The target is the probable adenylyltransferase/sulfurtransferase MoeZ from the Terrabacteria group, or possibly one domain of it. The site spans helices and loops, where lysines and arginines surround several hydrophobic side chains.

Target sequence: MLFKKIPSIKWSELKDDDFIIDVREPYEFEAFHAKGAKNIPLGQIRKFNTNKRVYVTCQSGMRSKLAVKILRANGIDAINIKGGMMKYYTK

Starting nanobody (VHH) sequence: EVQLVESGGGLVQPGGSLRLSCAASGFTFSNYVMSWVRQAPGKGLEWIGTISTGGSTSYNPSLKSLVTISRDNSKNTLYLQMNSLRAEDTATYYCAALGDDYYSDDDYDDDYWGQGTTVTVSS

A model of the two together, with the target as the first chain:
């Protein structure tokens, strides 16, 4: 195993000012997205940099889990949002 | 125990081709979305592409012309075909199994990565 377990959080545990990244493709993001989220497609995530903790979403939570691994390997404090946008509507 | 073991790496000349394999065990391979990621020396991890349970592929646009991902569920094996290799493709290549954590209440998600196989492109 190259990595430890990935830290994650539920949508219900996020605060309004938490920094959310959506790694879906632009057409998915443009259709709908979480309030205040920034779209950074998974293919571009390696070049993304920030000093802030980021919370990462996608459609189902799978692409975002991979993005979190990439971000954390690059020294960024990243946390996966469980279930992605699918769970955003089921609270 | 879950294991992912990459193989097929080695030294190849520029312009050459190489096929990497990732042998999976300890889980129901056909139920997992699978991915390839690489890390060049001194660089961050770079996403190569992903293949769904049904075989649909998605690729990093910068690498799409170089790579083809496939899977053989009967052999529990993921493949990466690389063509027209360049010096910048020198890297350690990892496979990953992307679990469905939809119903988990744990503060951590399970995820599985291999140890990697090293590809060196050199004249």

Residues are numbered sequentially along each chain, not by an antibody scheme. Every structure and every effect on binding described here comes from calculation rather than experiment. Each mutant is made from and compared with the current lead, the best design up to that point.

## Mutant 1: D110A

Q: How does the binder respond to D110A in CDR3?

A: The edit is predicted to be deleterious. D110 forms a salt bridge with target K5, which alanine cannot supply. Losing that charge pair is a plausible cause, although the mutant cannot be placed reliably on the target.

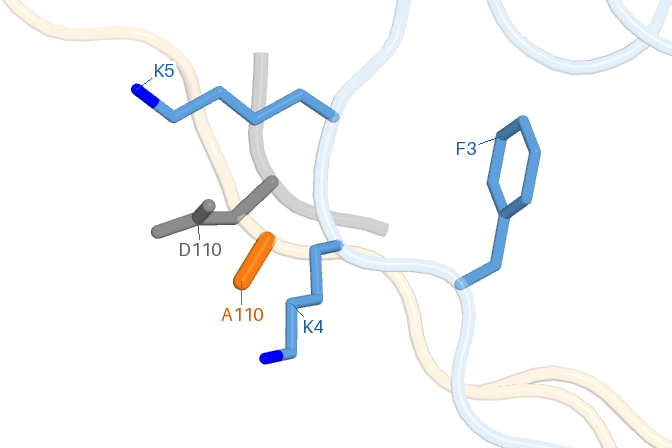
D110A near target F3, K4 and K5, with the old side chain gray, the new one orange and target residues blue. Each close-up shows one of several predicted models, with close polar atoms joined by dashes; the text follows the consensus of the predictions, so the two can differ.

## Mutant 2: Y108I

Q: What does Y108I in CDR3 do?

A: It is predicted to be neutral and is not kept. Tyrosine lies against target K5, I6 and P7, whereas isoleucine only grazes K5, and its neighbors lose hydrogen bonds to target I6 and S8. New contacts from binder D101 to target K82 and G83 may compensate.

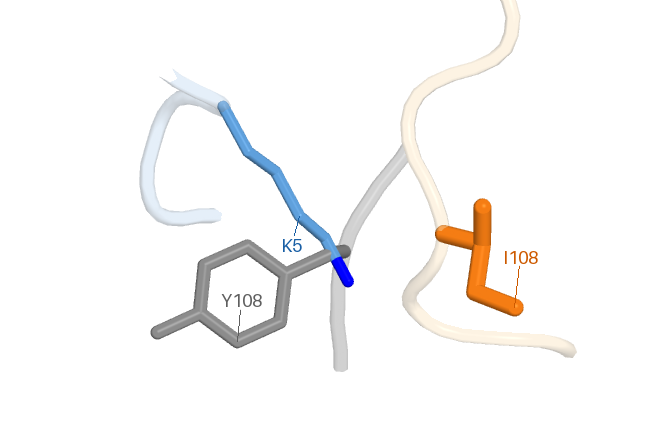
Y108I beside target K5, with the old binder overlaid on the new pose.

## Mutant 3: T50M

Q: How does T50M in CDR2 fare?

A: It is superior by the score and becomes the current lead. Threonine hardly reaches target L66, while methionine rests against both L66 and R63. Binder N60 also gains contact with target G43. The longer, flexible, nonpolar side chain probably fills space that threonine leaves open.

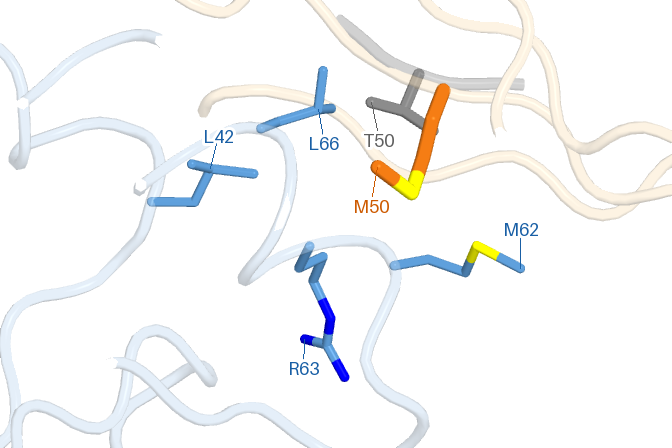
T50M among target L42, M62, R63 and L66.

## Mutant 4: D100Y

Q: What follows from D100Y in CDR3?

A: The calculation is indifferent, so D100 stays. Either side chain contacts target M62. Elsewhere, added packing against target M62 and K69 may offset the loss of an L66 contact and of hydrogen bonds to K87 and S8.

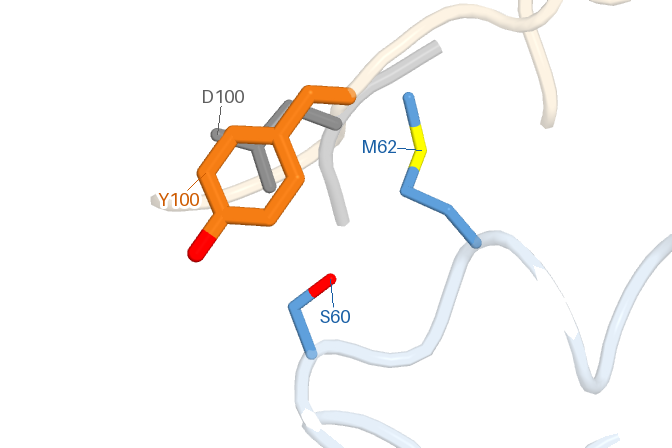
D100Y near target S60 and M62.

## Mutant 5: D106Q

Q: What is the effect of D106Q in CDR3?

A: The edit is computed to be neutral and is set aside. D106 has a backbone hydrogen bond to target K82, while glutamine makes no lasting contact. Binder D109 also loses its salt bridge to that lysine. The contacts do not explain why these losses are tolerated.

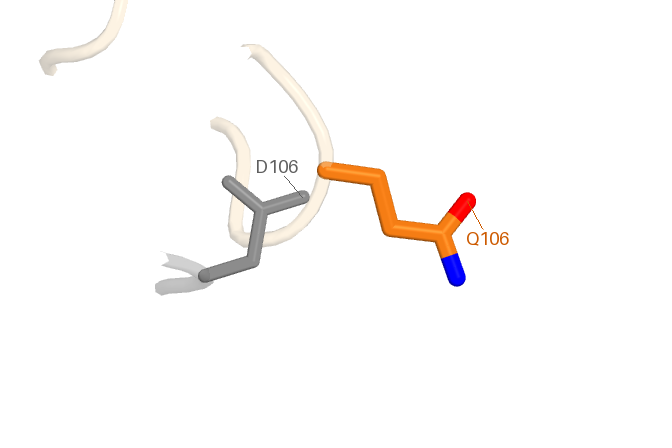
D106Q with the old binder overlaid on the new pose and no target residue near enough to draw.

## Mutant 6: G99P

Q: How does G99P in CDR3 compare with the current lead?

A: It is inferior by the score. The backbone hydrogen bond to target K65 survives, but binder S35, Y102 and D107 lose contacts with target L66, K87 and S8, respectively. Proline restricts the backbone far more than glycine and may shift how the loop sits.

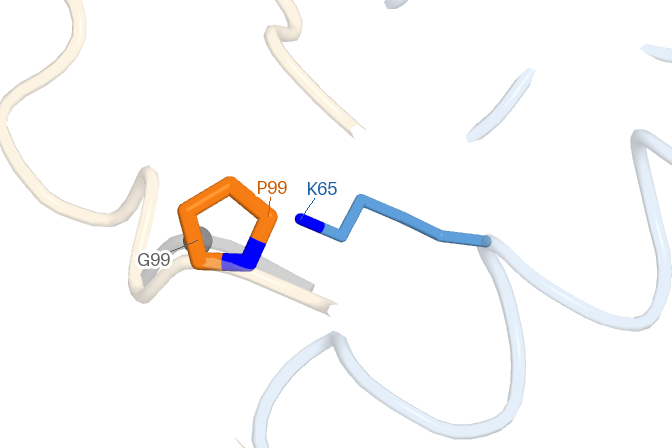
G99P beside target K65.

## Mutant 7: D106E

Q: What happens with D106E in CDR3?

A: The mutant is level by the score and is not adopted. Glutamate preserves the charge and the backbone hydrogen bond to target K82, while binder D110 gains packing against target K5. Together with D106Q, this suggests that position 106 tolerates different side chains.

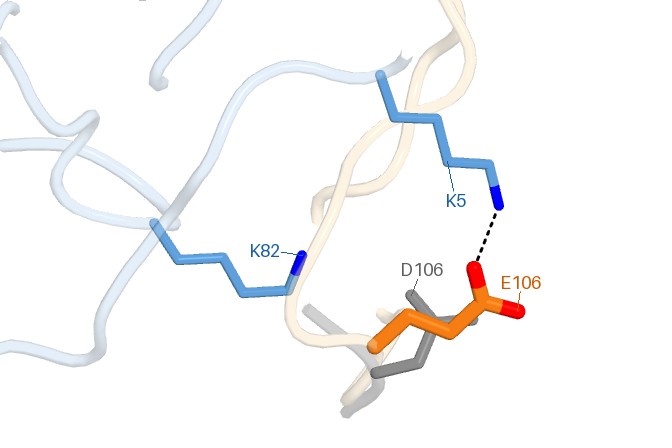
D106E near target K5 and K82.

## Mutant 8: D111S

Q: What does the calculation make of D111S in CDR3?

A: The edit is favored and joins T50M in the current lead. In the T50M design, D111 has no persistent target contact. Serine brushes target F3 and I6, while binder L45 loses contact with target A73. These changes explain little, but a small, uncharged residue may sit more easily than a carboxylate beside hydrophobic groups.

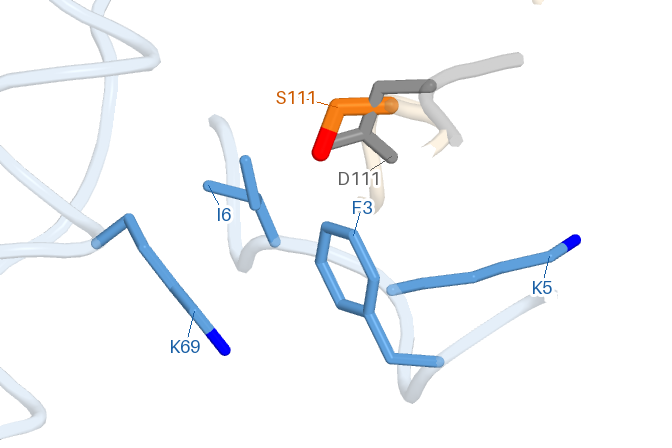
D111S among target F3, K5, I6 and K69.

## Mutant 9: L98F+D110P

Q: How does the CDR3 pair L98F+D110P fare?

A: It is computed to be strongly unfavorable. In the current lead, L98 nestles against target M62, K65 and L66, and D110 pairs with target K5. The mutant has no trustworthy modelled placement. Phenylalanine may crowd the helix, while proline removes a charge and stiffens the loop, but their shares of the damage cannot be separated.

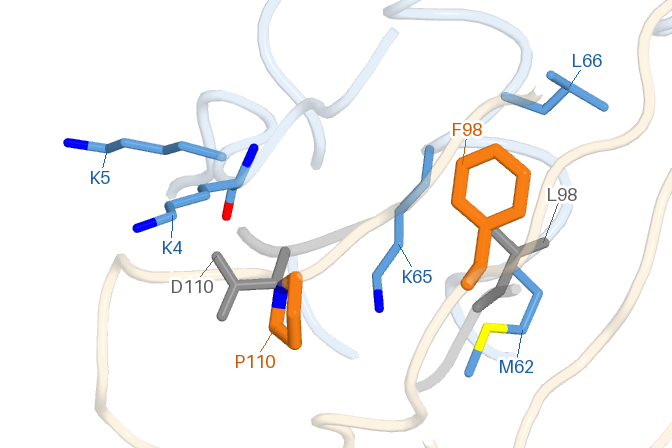
L98F+D110P with target K4, K5, M62, K65 and L66.

## Mutant 10: D107I

Q: What does D107I in CDR3 do?

A: It is disfavored by the calculation. Isoleucine removes a negative charge near target E13 and keeps the backbone pairing with target S8. However, another hydrogen bond from this position to S8 disappears, as does one from binder Y108. A branched, nonpolar residue may suit this polar spot poorly enough to outweigh the relief of repulsion.

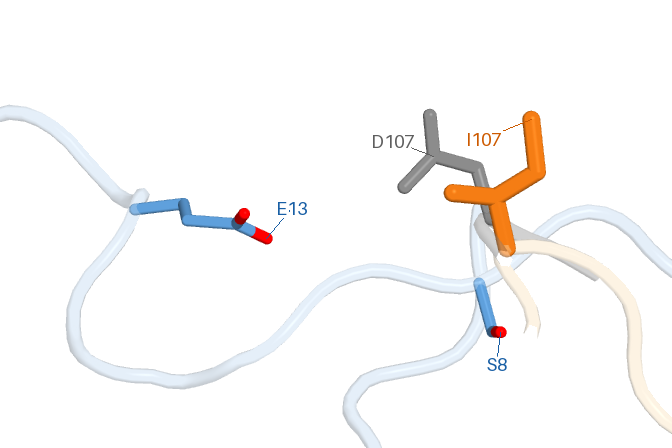
D107I near target S8 and E13.

## Mutant 11: Y102V

Q: How does the binder respond to Y102V in CDR3?

A: The predicted effect is neutral, and Y102 remains. The ring leans on target K82 and K87, whereas valine only skims G83 and K87. Gains elsewhere may balance this: binder L45 regains target A73, and binder W113 forms a backbone hydrogen bond with target L2.

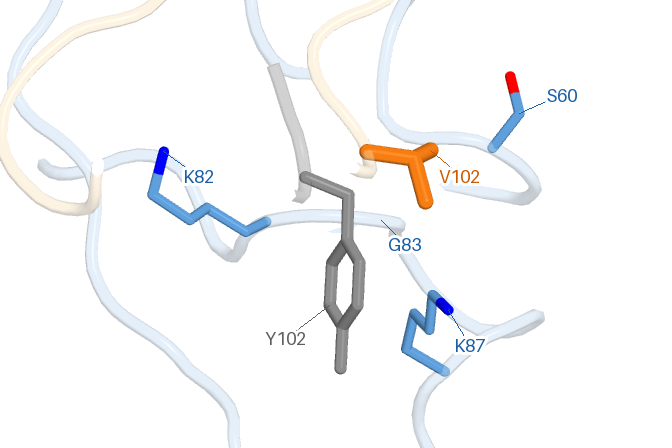
Y102V among target S60, K82, G83 and K87.

## Mutant 12: D109W

Q: What follows from D109W in CDR3?

A: The edit is predicted to be deleterious. Aspartate pairs its backbone with target I6, hydrogen-bonds to S8 and N80, lies against K65 and forms a salt bridge with K82. Tryptophan trades all of this for contact with target F3, and binder D107 loses its backbone pairing with target S8. The bulky ring apparently cannot fit this polar network.

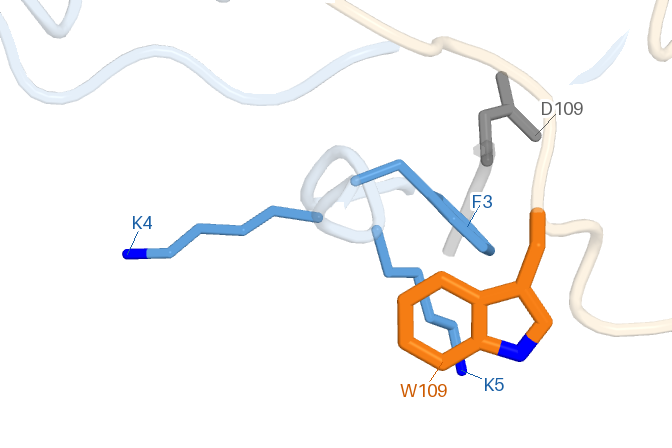
D109W near target F3, K4 and K5, with the old binder overlaid on the new pose.

## Mutant 13: S104W

Q: What is the effect of S104W in CDR3?

A: It is computed to be unfavorable. Both residues make only glancing contact with target K82, so the ring adds little. Meanwhile, binder Y102 loses packing against target K87, and binder Y108 and D109 lose hydrogen bonds to target S8 and I6. The extra bulk probably displaces the loop.

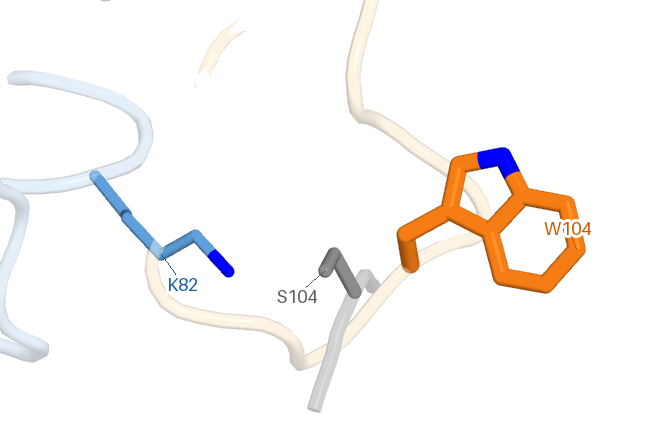
S104W beside target K82.

## Mutant 14: D106V+D107Q

Q: How does D106V+D107Q in CDR3 compare with the current lead?

A: The pair is predicted to be beneficial, and both edits are carried forward. Where D106 now only grazes target S8 and K82, V106 makes a backbone hydrogen bond to K82, as does binder S104. Q107 keeps the backbone pairing with target S8 without placing a like charge near E13. These changes may outweigh the loss of other hydrogen bonds to S8 and of binder D109's salt bridge, but neither edit can be credited alone.

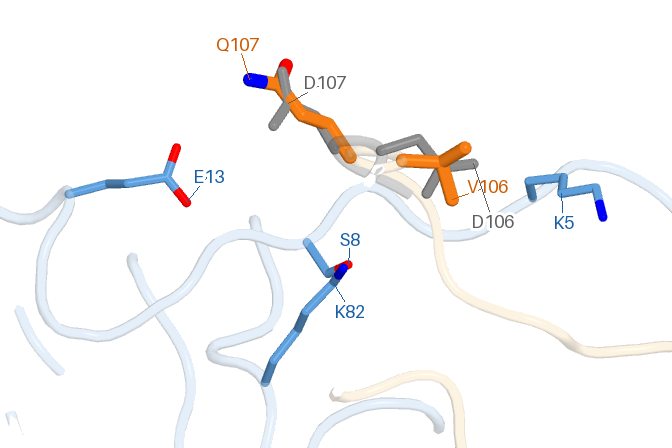
D106V+D107Q with target K5, S8, E13 and K82.

## Mutant 15: A96L+L98A

Q: What happens with A96L+L98A in CDR3?

A: The mutant is far inferior by the score. Beforehand, A96 lightly touches target L66, and L98 covers target M62, K65 and L66. Afterward, no dependable complex emerges. Alanine at 98 may leave a hollow, leucine at 96 may crowd its surroundings, or both.

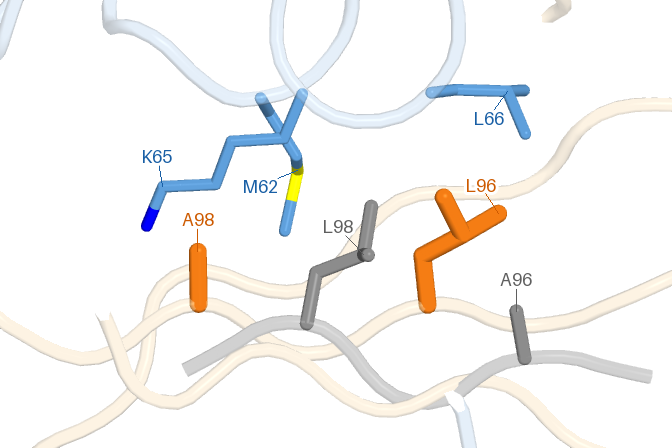
A96L+L98A near target M62, K65 and L66.

## Mutant 16: D109W

Q: What does D109W do in a CDR3 that now carries V106 and Q107?

A: The calculation again disfavors it. Here D109 pairs its backbone with target I6 and rests against I6 and K65, while tryptophan merely brushes target F3 and K65. Binder L45, V106 and Y108 also lose contacts. Since D109 already lacks its salt bridge in this design, poor fit probably matters beyond any loss of charge.

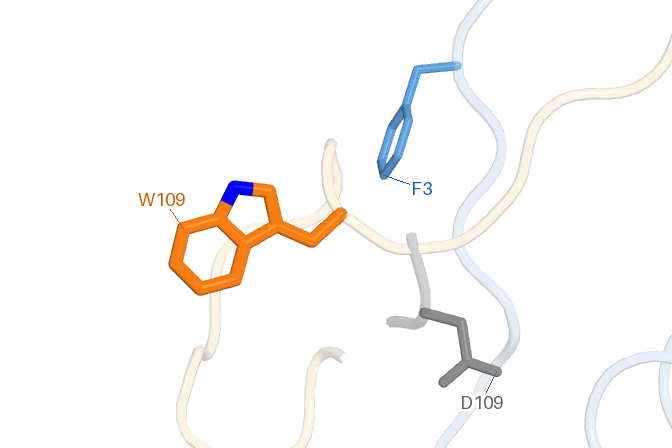
D109W beside target F3, with the old binder overlaid on the new pose.

## The resulting design

The best design is T50M+D106V+D107Q+D111S. It is far superior to the start by the score, and its interface is predicted with moderate confidence.

Final sequence: EVQLVESGGGLVQPGGSLRLSCAASGFTFSNYVMSWVRQAPGKGLEWIGMISTGGSTSYNPSLKSLVTISRDNSKNTLYLQMNSLRAEDTATYYCAALGDDYYSDVQYDDSYWGQGTTVTVSS

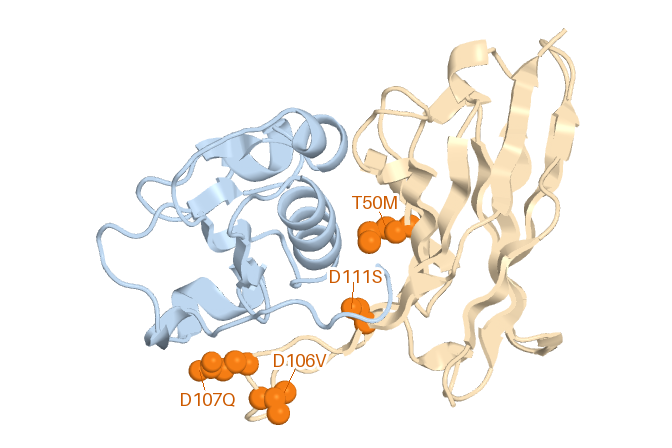
The final complex, with the target pale blue, the binder pale orange and side chains that differ from the start as orange spheres.

## What this target wants from a binder

The predictions favor mostly nonpolar coverage of the target helix bearing M62, R63, K65 and L66, supplied by binder V33, S35, M50, L98 and W113. At position 50, methionine's reach is preferred to threonine's. The framework extends the interface, with binder L45 against target I70 and A73, binder W47 against target L42, and acidic binder E46 paired with target R46.

In CDR3, the models favor backbone hydrogen bonds to target I6, S8, K65 and K82. The preferred binder residues are flexible glycine at 99, compact aspartate at 109, and small serines at 104 and 111. Aspartate is also preferred to alanine at 110, though it has no steady contact in the final model. Despite the many target lysines, acid is not needed everywhere: uncharged S111 and the V106 and Q107 pair are both favored. Binder positions 100, 102, 106 and 108 tolerate the single edits tried.

The predictions argue against proline at binder position 99, tryptophan at 104 or 109, isoleucine at 107 and alanine at 110. The largest computed penalties come from the paired edits that replace L98, so keeping that leucine is prudent even though its own contribution is never isolated.